# Editing a nanobody against phosphoribosylpyrophosphate synthetase

Target, phosphoribosylpyrophosphate synthetase from Bacteroidota (possibly one domain of it): MKNYNSLNDALKDLRQRGYTANFKTQKVCLYCGDLDMRLDPQDFNVDESYRFPENINGVSCLLLAITSSGGLKGTLLDDYNTGPANINEAMMEKLNAHIQHAISG

Starting nanobody, numbered sequentially along the chain: QVQLVESGGGLVQAGGSLRLSCAASGRTSNILTTAWFRQAPGKEREFVAAVNFKGSTDYADSVKGRFTISRDNAKNTVFLQMNSLKPEDTAVYYCAASDLVVEDLRDDDFDYWGQGTQVTVSS

In silico complex, binder last:
């Protein structure tokens, strides 16, 4: 894992390292809109996680670097204020350690 | 690619209101920042307002309190509500988008641009 000064620096570096897909959480999966592809919880791993605290514009977020079982690499950029009502138990179990790490770190 | 189309411009008397729309289409999942810029004849293009993917907003000092930027996530559309318009607000207004969280709000930080919509405020 690297030490980034800003969200944008992390995004630029991760994209240069091949994390070019953009994932969004859905209730039961990750979704890549550009490829119309869905990844069930067992089909992806979180390679890296980063938290960027609130800046002067009030932006804070969780950034995850993700690799699918098929080798697709991308990022998940999410508001870690998103609660468990937005994802199911399988997704929460896959992501919870990284959500908790980002909150405590 | 992302395409941006502005609408809602026109002629209005000073003190009036207009609402601009910026509709995004194409690969919109990458957009993290959307902004409005404007350019009056003979002047450099200047920042007006921005909204990021979390809903955080920023405004140029000259428009604070008069303009409101907002977004409709369901339709990939960003709005600029312009109230208490003045003749100095006369310009071509451009919608711009970036796949980064843009902090400096300079036009070279934005990758996608619309064609612009004319706003004319008469005295």
């Amino acid at each position: 894992m690297k030490n980034y000064n800003s969200l944008n620096d992390a995004l630029k570096d991760l994209r240069q390292r091949g994390y070019t897909a953009n994932f969004k959480t859905q209730k039961v999966c990750l979704y890549c809109g550009d490829l119309d592809m869905r990844l069930d919880p067992q089909d992806f791993n979180v390679d890296e996680s980063y938290r960027f605290p609130e800046n002067i514009n009030g932006v804070s977020c969780l950034l995850l670097a993700i690799t699918s079982s098929g080798g697709l690499k991308g990022t998940l950029l999410d508001d870690y204020n998103t609660g468990p009502a937005n994802i199911n138990e399988a997704m929460m179990e896959k992501l919870n350690a990284h959500i908790q790490h980002a909150i405590s770190g | 690619q992302v395409q941006l189309v502005e609408s809602g411009g026109g002629l209005v008397q000073a003190g009036g209101s207009l609402r601009l729309s910026c509709a995004a289409s194409g690969r919109t999942s990458n957009i993290l920042t959307t902004a409005w810029f404007r350019q009056a004849p003979g002047k450099e293009r200047e920042f007006v307002a921005a909204v990021n993917f979390k809903g955080s907003t920023d405004y140029a000092d000259s428009v604070k309190g008069r303009f409101t930027i907002s977004r409709d996530n369901a339709k990939n559309t960003v709005f600029l509500q312009m109230n208490s318009l003045k003749p100095e607000d006369t310009a071509v207004y451009y919608c711009a988008a970036s796949d980064l969280v843009v902090e400096d709000l300079r036009d070279d930080d934005f990758d996608y641009w619309g064609q612009g919509t004319q706003v004319t405020v008469s005295s």

All structures and binding effects here are computed estimates, not measurements.

## Mutant 1: L32Q+S56T

Here is the call for L32Q+S56T: predicted binding is sharply down. In the starting design, L32 in CDR1 rests against target L77, while S56 in CDR2 only grazes target N57 and V59. The mutant cannot be docked reliably. Polar glutamine may spoil the leucine pairing, though neither edit is tested alone.

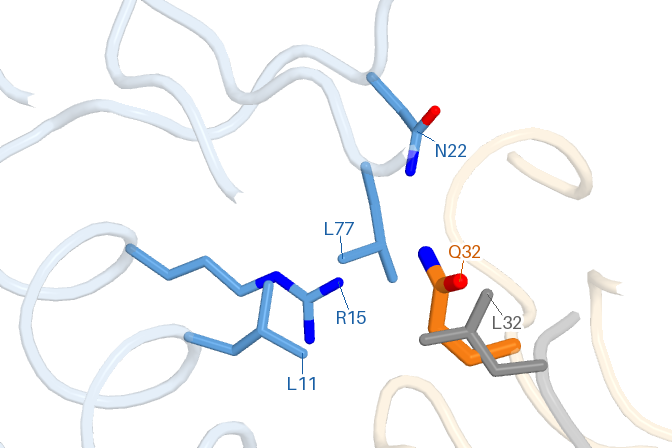
L32Q near target L11, R15, N22 and L77, with the old side chain gray, the new one orange and target residues blue. Throughout, dashed lines are the polar contacts of just the one model drawn; the text follows the consensus of the predictions, so the two can differ.

## Mutant 2: L100E+V101E

The L100E+V101E mutant is predicted to bind far less avidly than the parent sequence. In CDR3, L100 lies against target N8, L11 and K12, and V101 meets target L7 while its backbone hydrogen-bonds to N8. No dependable complex emerges, plausibly because burying carboxylates beside these helical leucines is costly.

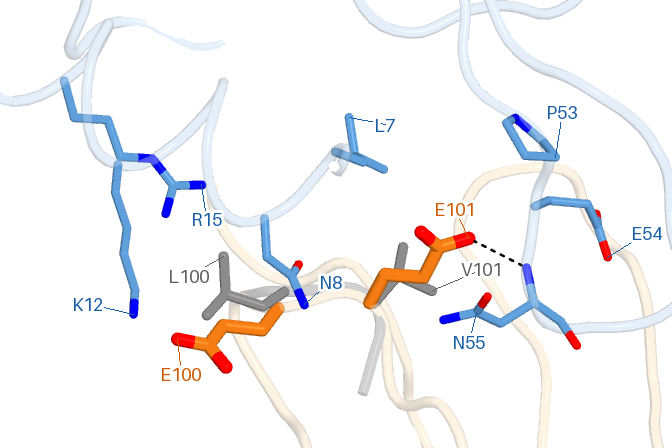
L100E+V101E near target L7, N8, K12 and R15.

## Mutant 3: F53W+D99E+V101I

On the matter of F53W+D99E+V101I, predicted binding is essentially unaffected. The larger ring of W53 in CDR2 extends phenylalanine's contact with target L77 to C61 and D78. In CDR3, E99 keeps the backbone hydrogen bond to target R15 but loses aspartate's salt bridge, and I101 reproduces valine's contacts. A gain and a loss may cancel, and the parent sequence stays.

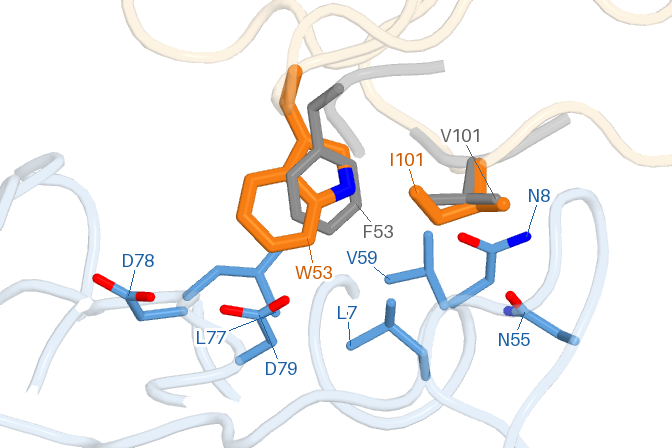
F53W+V101I near target L7, N8, L77 and D78.

## Mutant 4: N30S+K54G+V101I

With N30S+K54G+V101I applied, predicted binding is maintained. S30 gives up a hydrogen bond to target N22. G54 loses lysine's salt bridge to target D79 and hydrogen bond to the target S60 backbone. I101 still bonds to target N8 but leaves L7. New contacts, binder F53 with target D79 and binder S56 with target N57, may compensate. None of these edits is kept.

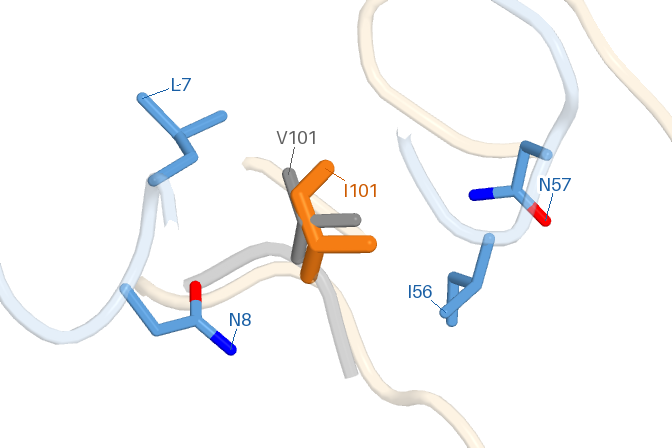
V101I near target L7, N8, I56 and N57.

## Mutant 5: N52Y+F53W

Here is the call for N52Y+F53W: predicted binding is up. Binder N52 has no lasting contact, whereas tyrosine reaches target N57. W53 spreads beyond target L77 to V59, C61 and D78. The larger CDR2 rings probably cover more of these target loops and strands. This mutant becomes the parent sequence.

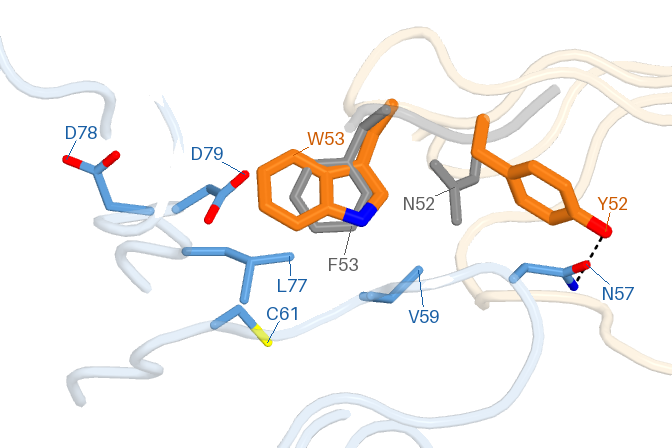
N52Y+F53W near target N57, V59, C61, L77 and D78.

## Mutant 6: E103L

The E103L mutant is expected to bind far less avidly than the parent sequence. E103 in CDR3 only brushes target N55 and I56, yet leucine leaves the binder without a trustworthy placement. Such light contacts do not explain the loss; glutamate may support the loop's shape or suit an exposed position.

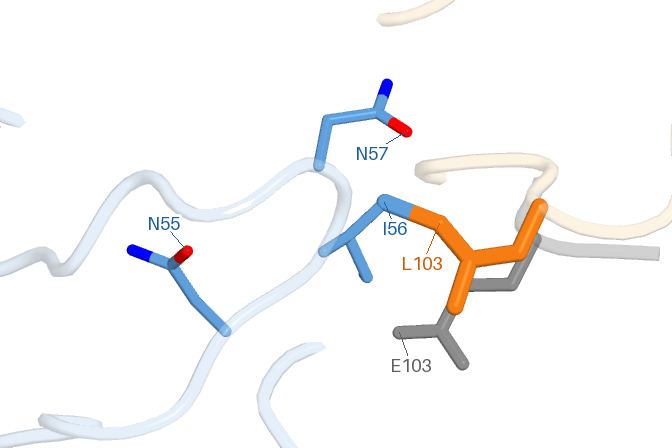
E103L near target N55, I56 and N57.

## Mutant 7: L32G+V101S+E103Y

On the matter of L32G+V101S+E103Y, predicted binding suffers badly, with no reliable docking. Glycine removes the side chain that meets target L77. Serine could keep V101's backbone bond to target N8 but offers less nonpolar surface. Tyrosine replaces the already sensitive E103. Any of these could contribute.

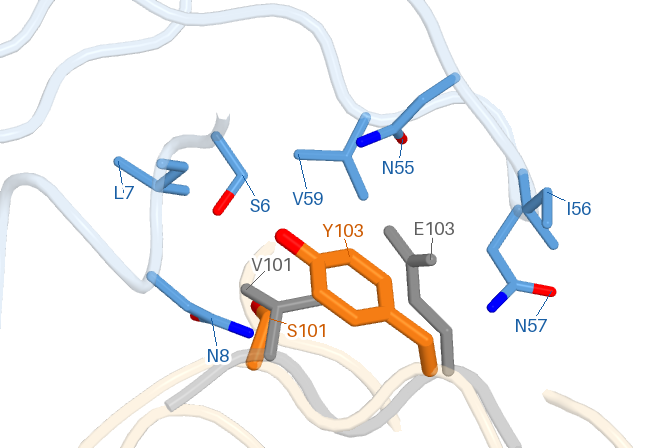
V101S+E103Y overlaid on the parent's pose, near target L7, N8, N55 and I56.

## Mutant 8: Y52Q+E103M

With Y52Q+E103M applied, modelled binding is much reduced, and the complex is uncertain. Glutamine removes the ring lying against target N57, while methionine removes the charge near target N55 and I56. The result echoes E103L, although Y52Q may share responsibility.

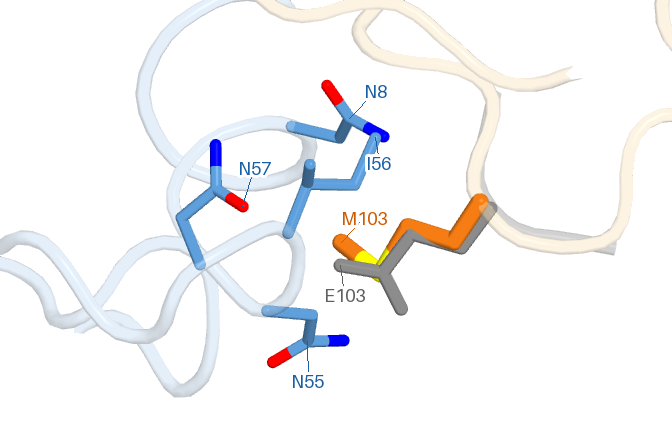
E103M near target N8, N55, I56 and N57.

## Mutant 9: R27F+L32R+Y52W

Here is the call for R27F+L32R+Y52W: predicted binding is steeply down, with no credible placement. R27 in CDR1 forms a salt bridge with target D34 and a hydrogen bond to the target T20 backbone, and a phenyl ring can supply neither. R32 brings charge to the spot facing target L77, and W52 adds bulk by target N57. Their effects cannot be separated.

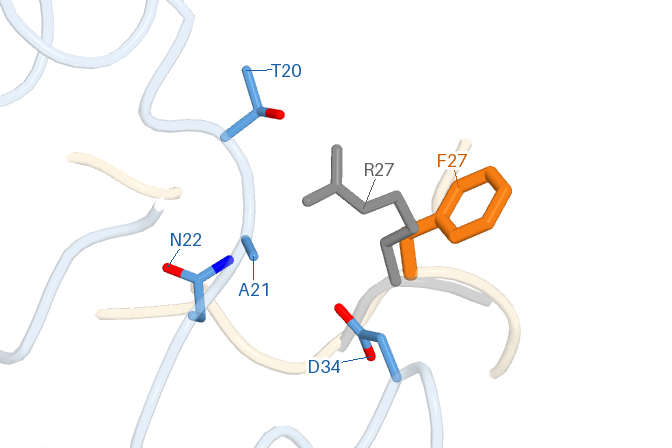
R27F overlaid on the parent's pose, near target T20, N22 and D34.

## Mutant 10: N30S

The N30S mutant is predicted to bind more avidly than the parent sequence. Serine surrenders asparagine's hydrogen bond and close contact with target N22, only skimming N22 and R15. However, the backbone of binder T28 gains a hydrogen bond to target D34, suggesting that CDR1 settles more favorably. N30S is carried forward.

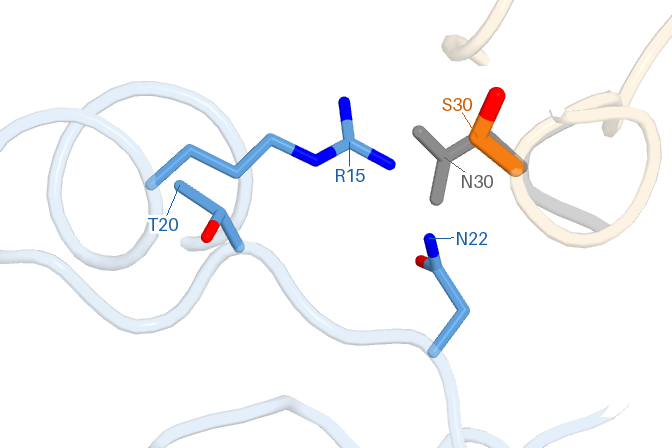
N30S near target R15, T20 and N22.

## Mutant 11: T57S

On the matter of T57S, predicted binding is unaffected. Neither residue at this CDR2 position touches the target consistently, so the lost methyl group probably matters little. The parent sequence keeps threonine.

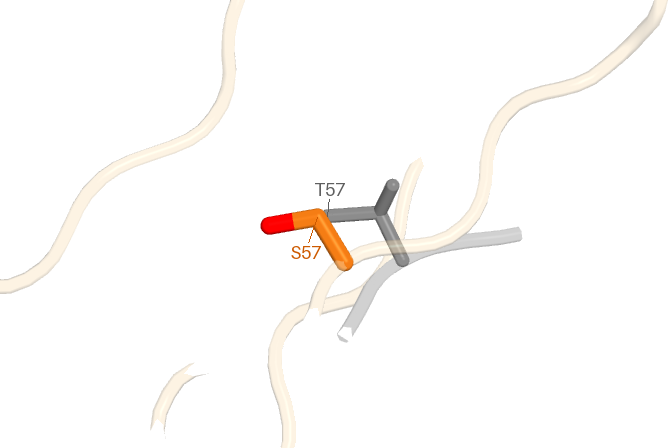
T57S, with no target residue close enough to be drawn.

## Mutant 12: W53Y+K54G+S56R

With W53Y+K54G+S56R applied, computed binding is reduced. Y53 retains target L77 and D78 and adds D79, but loses C61. G54 drops the salt bridge to target D79, while R56 adds target I56 to its N57 contact. Since K54G was tolerated in mutant 4, the smaller ring or bulky arginine may be responsible.

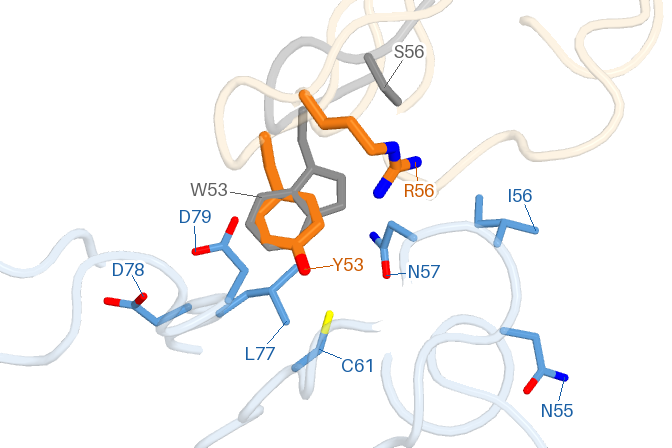
W53Y+S56R near target I56, N57, C61, L77 and D79.

## Mutant 13: L32G+D99S

Here is the call for L32G+D99S: predicted binding is far down, and the binder's position is unresolved. Glycine cannot cover target L77, and short, neutral serine cannot replace D99's salt bridge with target R15. Both losses may count.

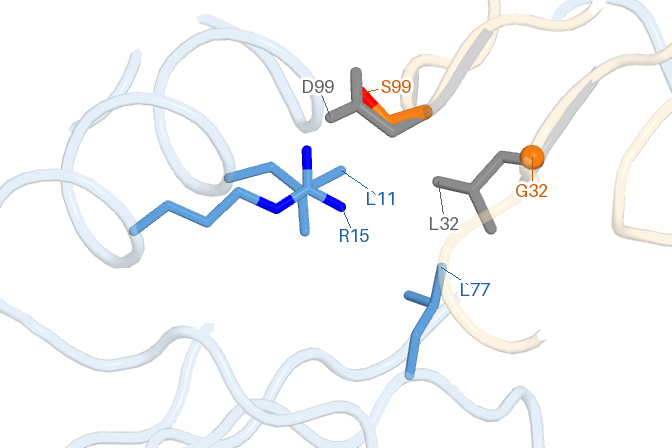
L32G+D99S overlaid on the parent's pose, near target L11, R15 and L77.

## Mutant 14: R27F+S29P+S30T

The R27F+S29P+S30T mutant is expected to bind far less avidly than the parent sequence. F27 still touches target D34, but without a salt bridge. P29, lacking a hydroxyl and a backbone NH, loses serine's hydrogen bonds to D34. The salt bridge from binder K54 to target D79 also disappears. T30 gains a hydrogen bond to target N22, apparently too little to offset the weakened hold on D34.

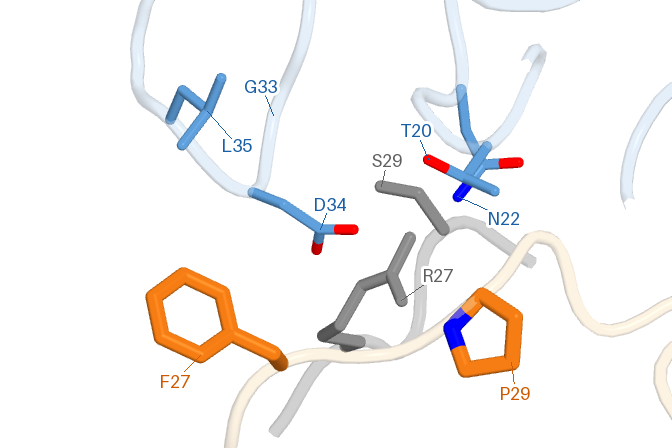
R27F+S29P near target T20, N22, G33 and D34.

## Mutant 15: S29T+L32P+L100I

On the matter of S29T+L32P+L100I, predicted binding suffers heavily, and no convincing complex forms. Threonine adds a methyl group where S29 bonds to target D34. Proline replaces the leucine facing target L77 and may distort CDR1. Isoleucine reshapes the side chain lying against target N8, L11 and K12. The cause is not isolated.

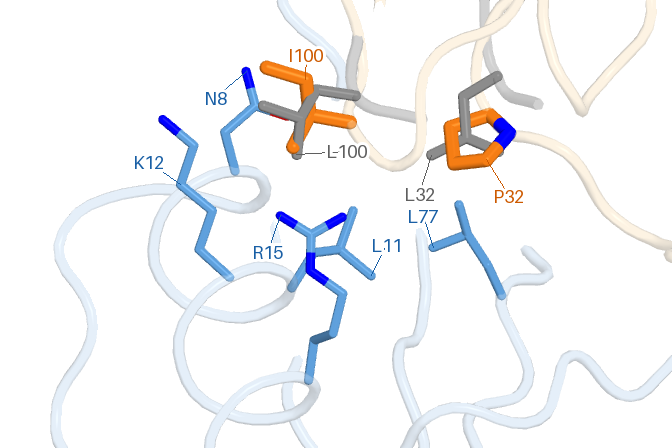
L32P+L100I near target N8, L11, K12 and L77.

## Mutant 16: S29E+S56P+E103P

With S29E+S56P+E103P applied, predicted binding is greatly reduced, and docking is unreliable. E29 would bring a negative charge toward target D34, where serine donates hydrogen bonds. The prolines replace residues touching target N57 and I56, respectively, and may strain CDR2 and CDR3.

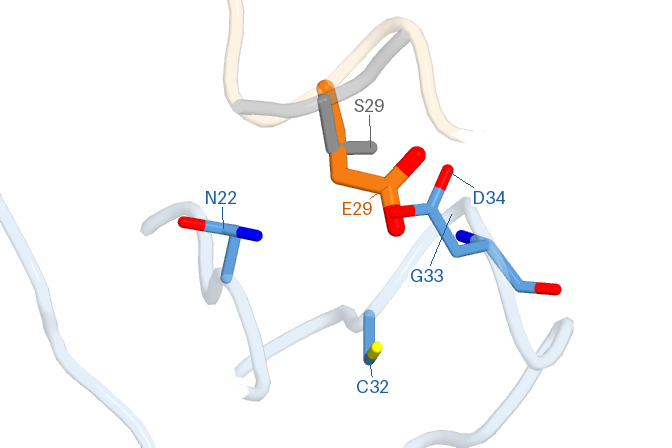
S29E overlaid on the parent's pose, near target N22, G33 and D34.

## Mutant 17: Y52N

Here is the call for Y52N: predicted binding is down. Tyrosine only grazes target N57 in this parent sequence, and asparagine makes no sustained contact. This single reversion shows that Y52 contributes in the model, perhaps also by bracing CDR2, since its direct contact is light.

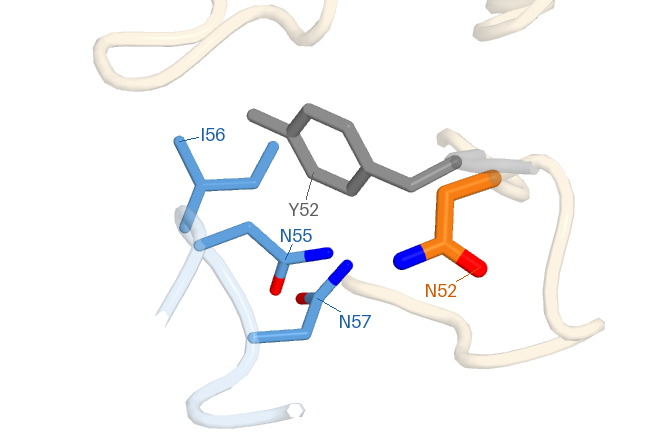
Y52N near target N55, I56 and N57.

## Mutant 18: S30K+K54H+D58K

The S30K+K54H+D58K mutant is predicted to bind more avidly than the parent sequence. H54 trades the salt bridge with target D79 for contact with target V59, and binder W53 now reaches D79. K30 lightly touches target D34 as well as R15 and N22, while K58 in CDR2 skims target I56, where aspartate made no lasting contact. Closer CDR2 packing or added positive charge may help, but no single edit earns the credit. All three are kept.

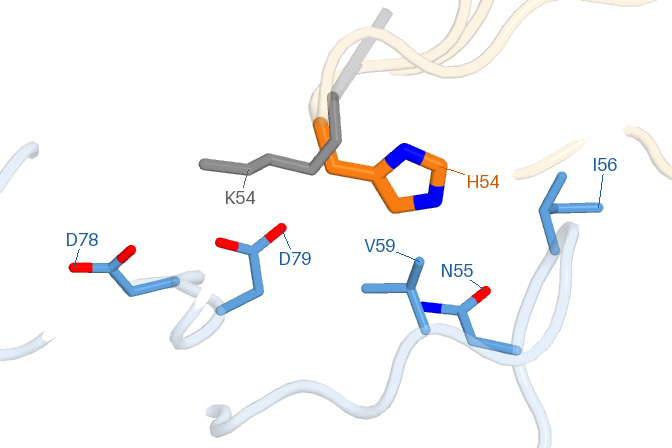
K54H near target I56, V59, D78 and D79.

## Mutant 19: D99L

On the matter of D99L, predicted binding suffers severely. Leucine preserves the backbone hydrogen bond to target R15 but loses the salt bridge and side-chain packing. Because E99 was tolerated without that bridge in mutant 3, alongside other edits, the problem may be placing a nonpolar group beside arginine. The parent sequence keeps D99.

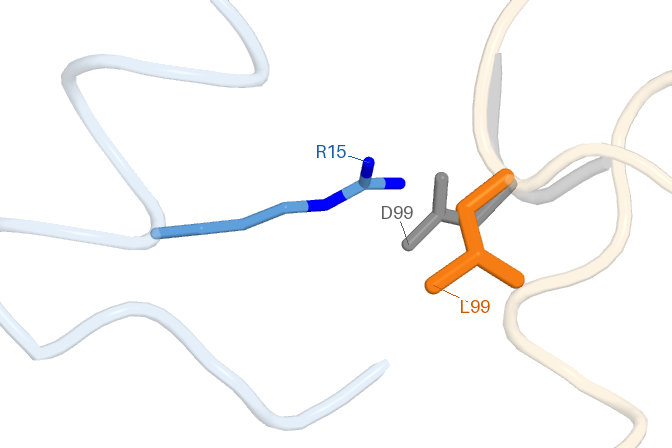
D99L beside target R15.

## The resulting design

The best design is mutant 18, carrying N30K+N52Y+F53W+K54H+D58K relative to the start. It is predicted to bind far better than the starting nanobody, with moderate confidence in the modelled interface.

Final sequence: QVQLVESGGGLVQAGGSLRLSCAASGRTSKILTTAWFRQAPGKEREFVAAVYWHGSTKYADSVKGRFTISRDNAKNTVFLQMNSLKPEDTAVYYCAASDLVVEDLRDDDFDYWGQGTQVTVSS

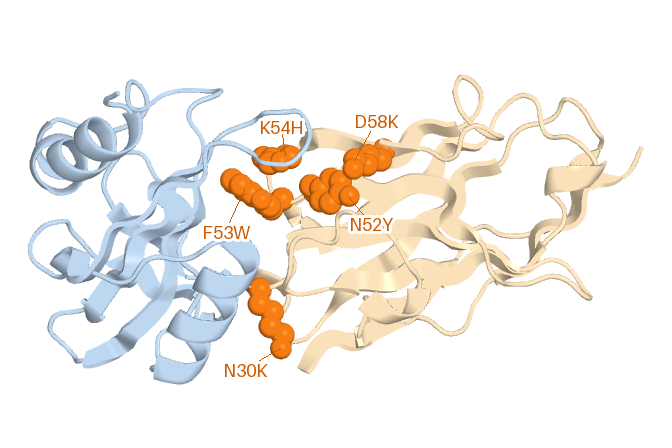
The whole final complex, with the target pale blue, the binder pale orange and side chains that differ from the start as orange spheres.

## What this target wants

In CDR1, the predictions favor hydrogen-bond donors toward target D34, supplied by S29 and the T28 backbone, with R27 bonding to the target T20 backbone. They also favor nonpolar L32 against target L77. Every mutant changing position 27, 29 or 32 fares much worse, though always with other edits present. Position 30 accepts serine or lysine and needs no hydrogen bond to target N22.

In CDR2, they favor aromatic bulk: Y52 by target I56 and N57, and W53 across target C61 and L77 to D79. Small, polar S56 bonds to target N57. The salt bridge from position 54 appears dispensable, with histidine resting against target V59 instead.

In CDR3, they favor acidic D99 at target R15, L100 against the target helix at N8, L11 and K12, and valine or isoleucine at 101 with its backbone bonded to target N8. E103 is worth keeping despite its modest contact.

The clearest edits to avoid are leucine at 99 or 103 and asparagine at 52. Evidence from combined edits also argues against acids at 29, 100 and 101, and against prolines in the contacting loops.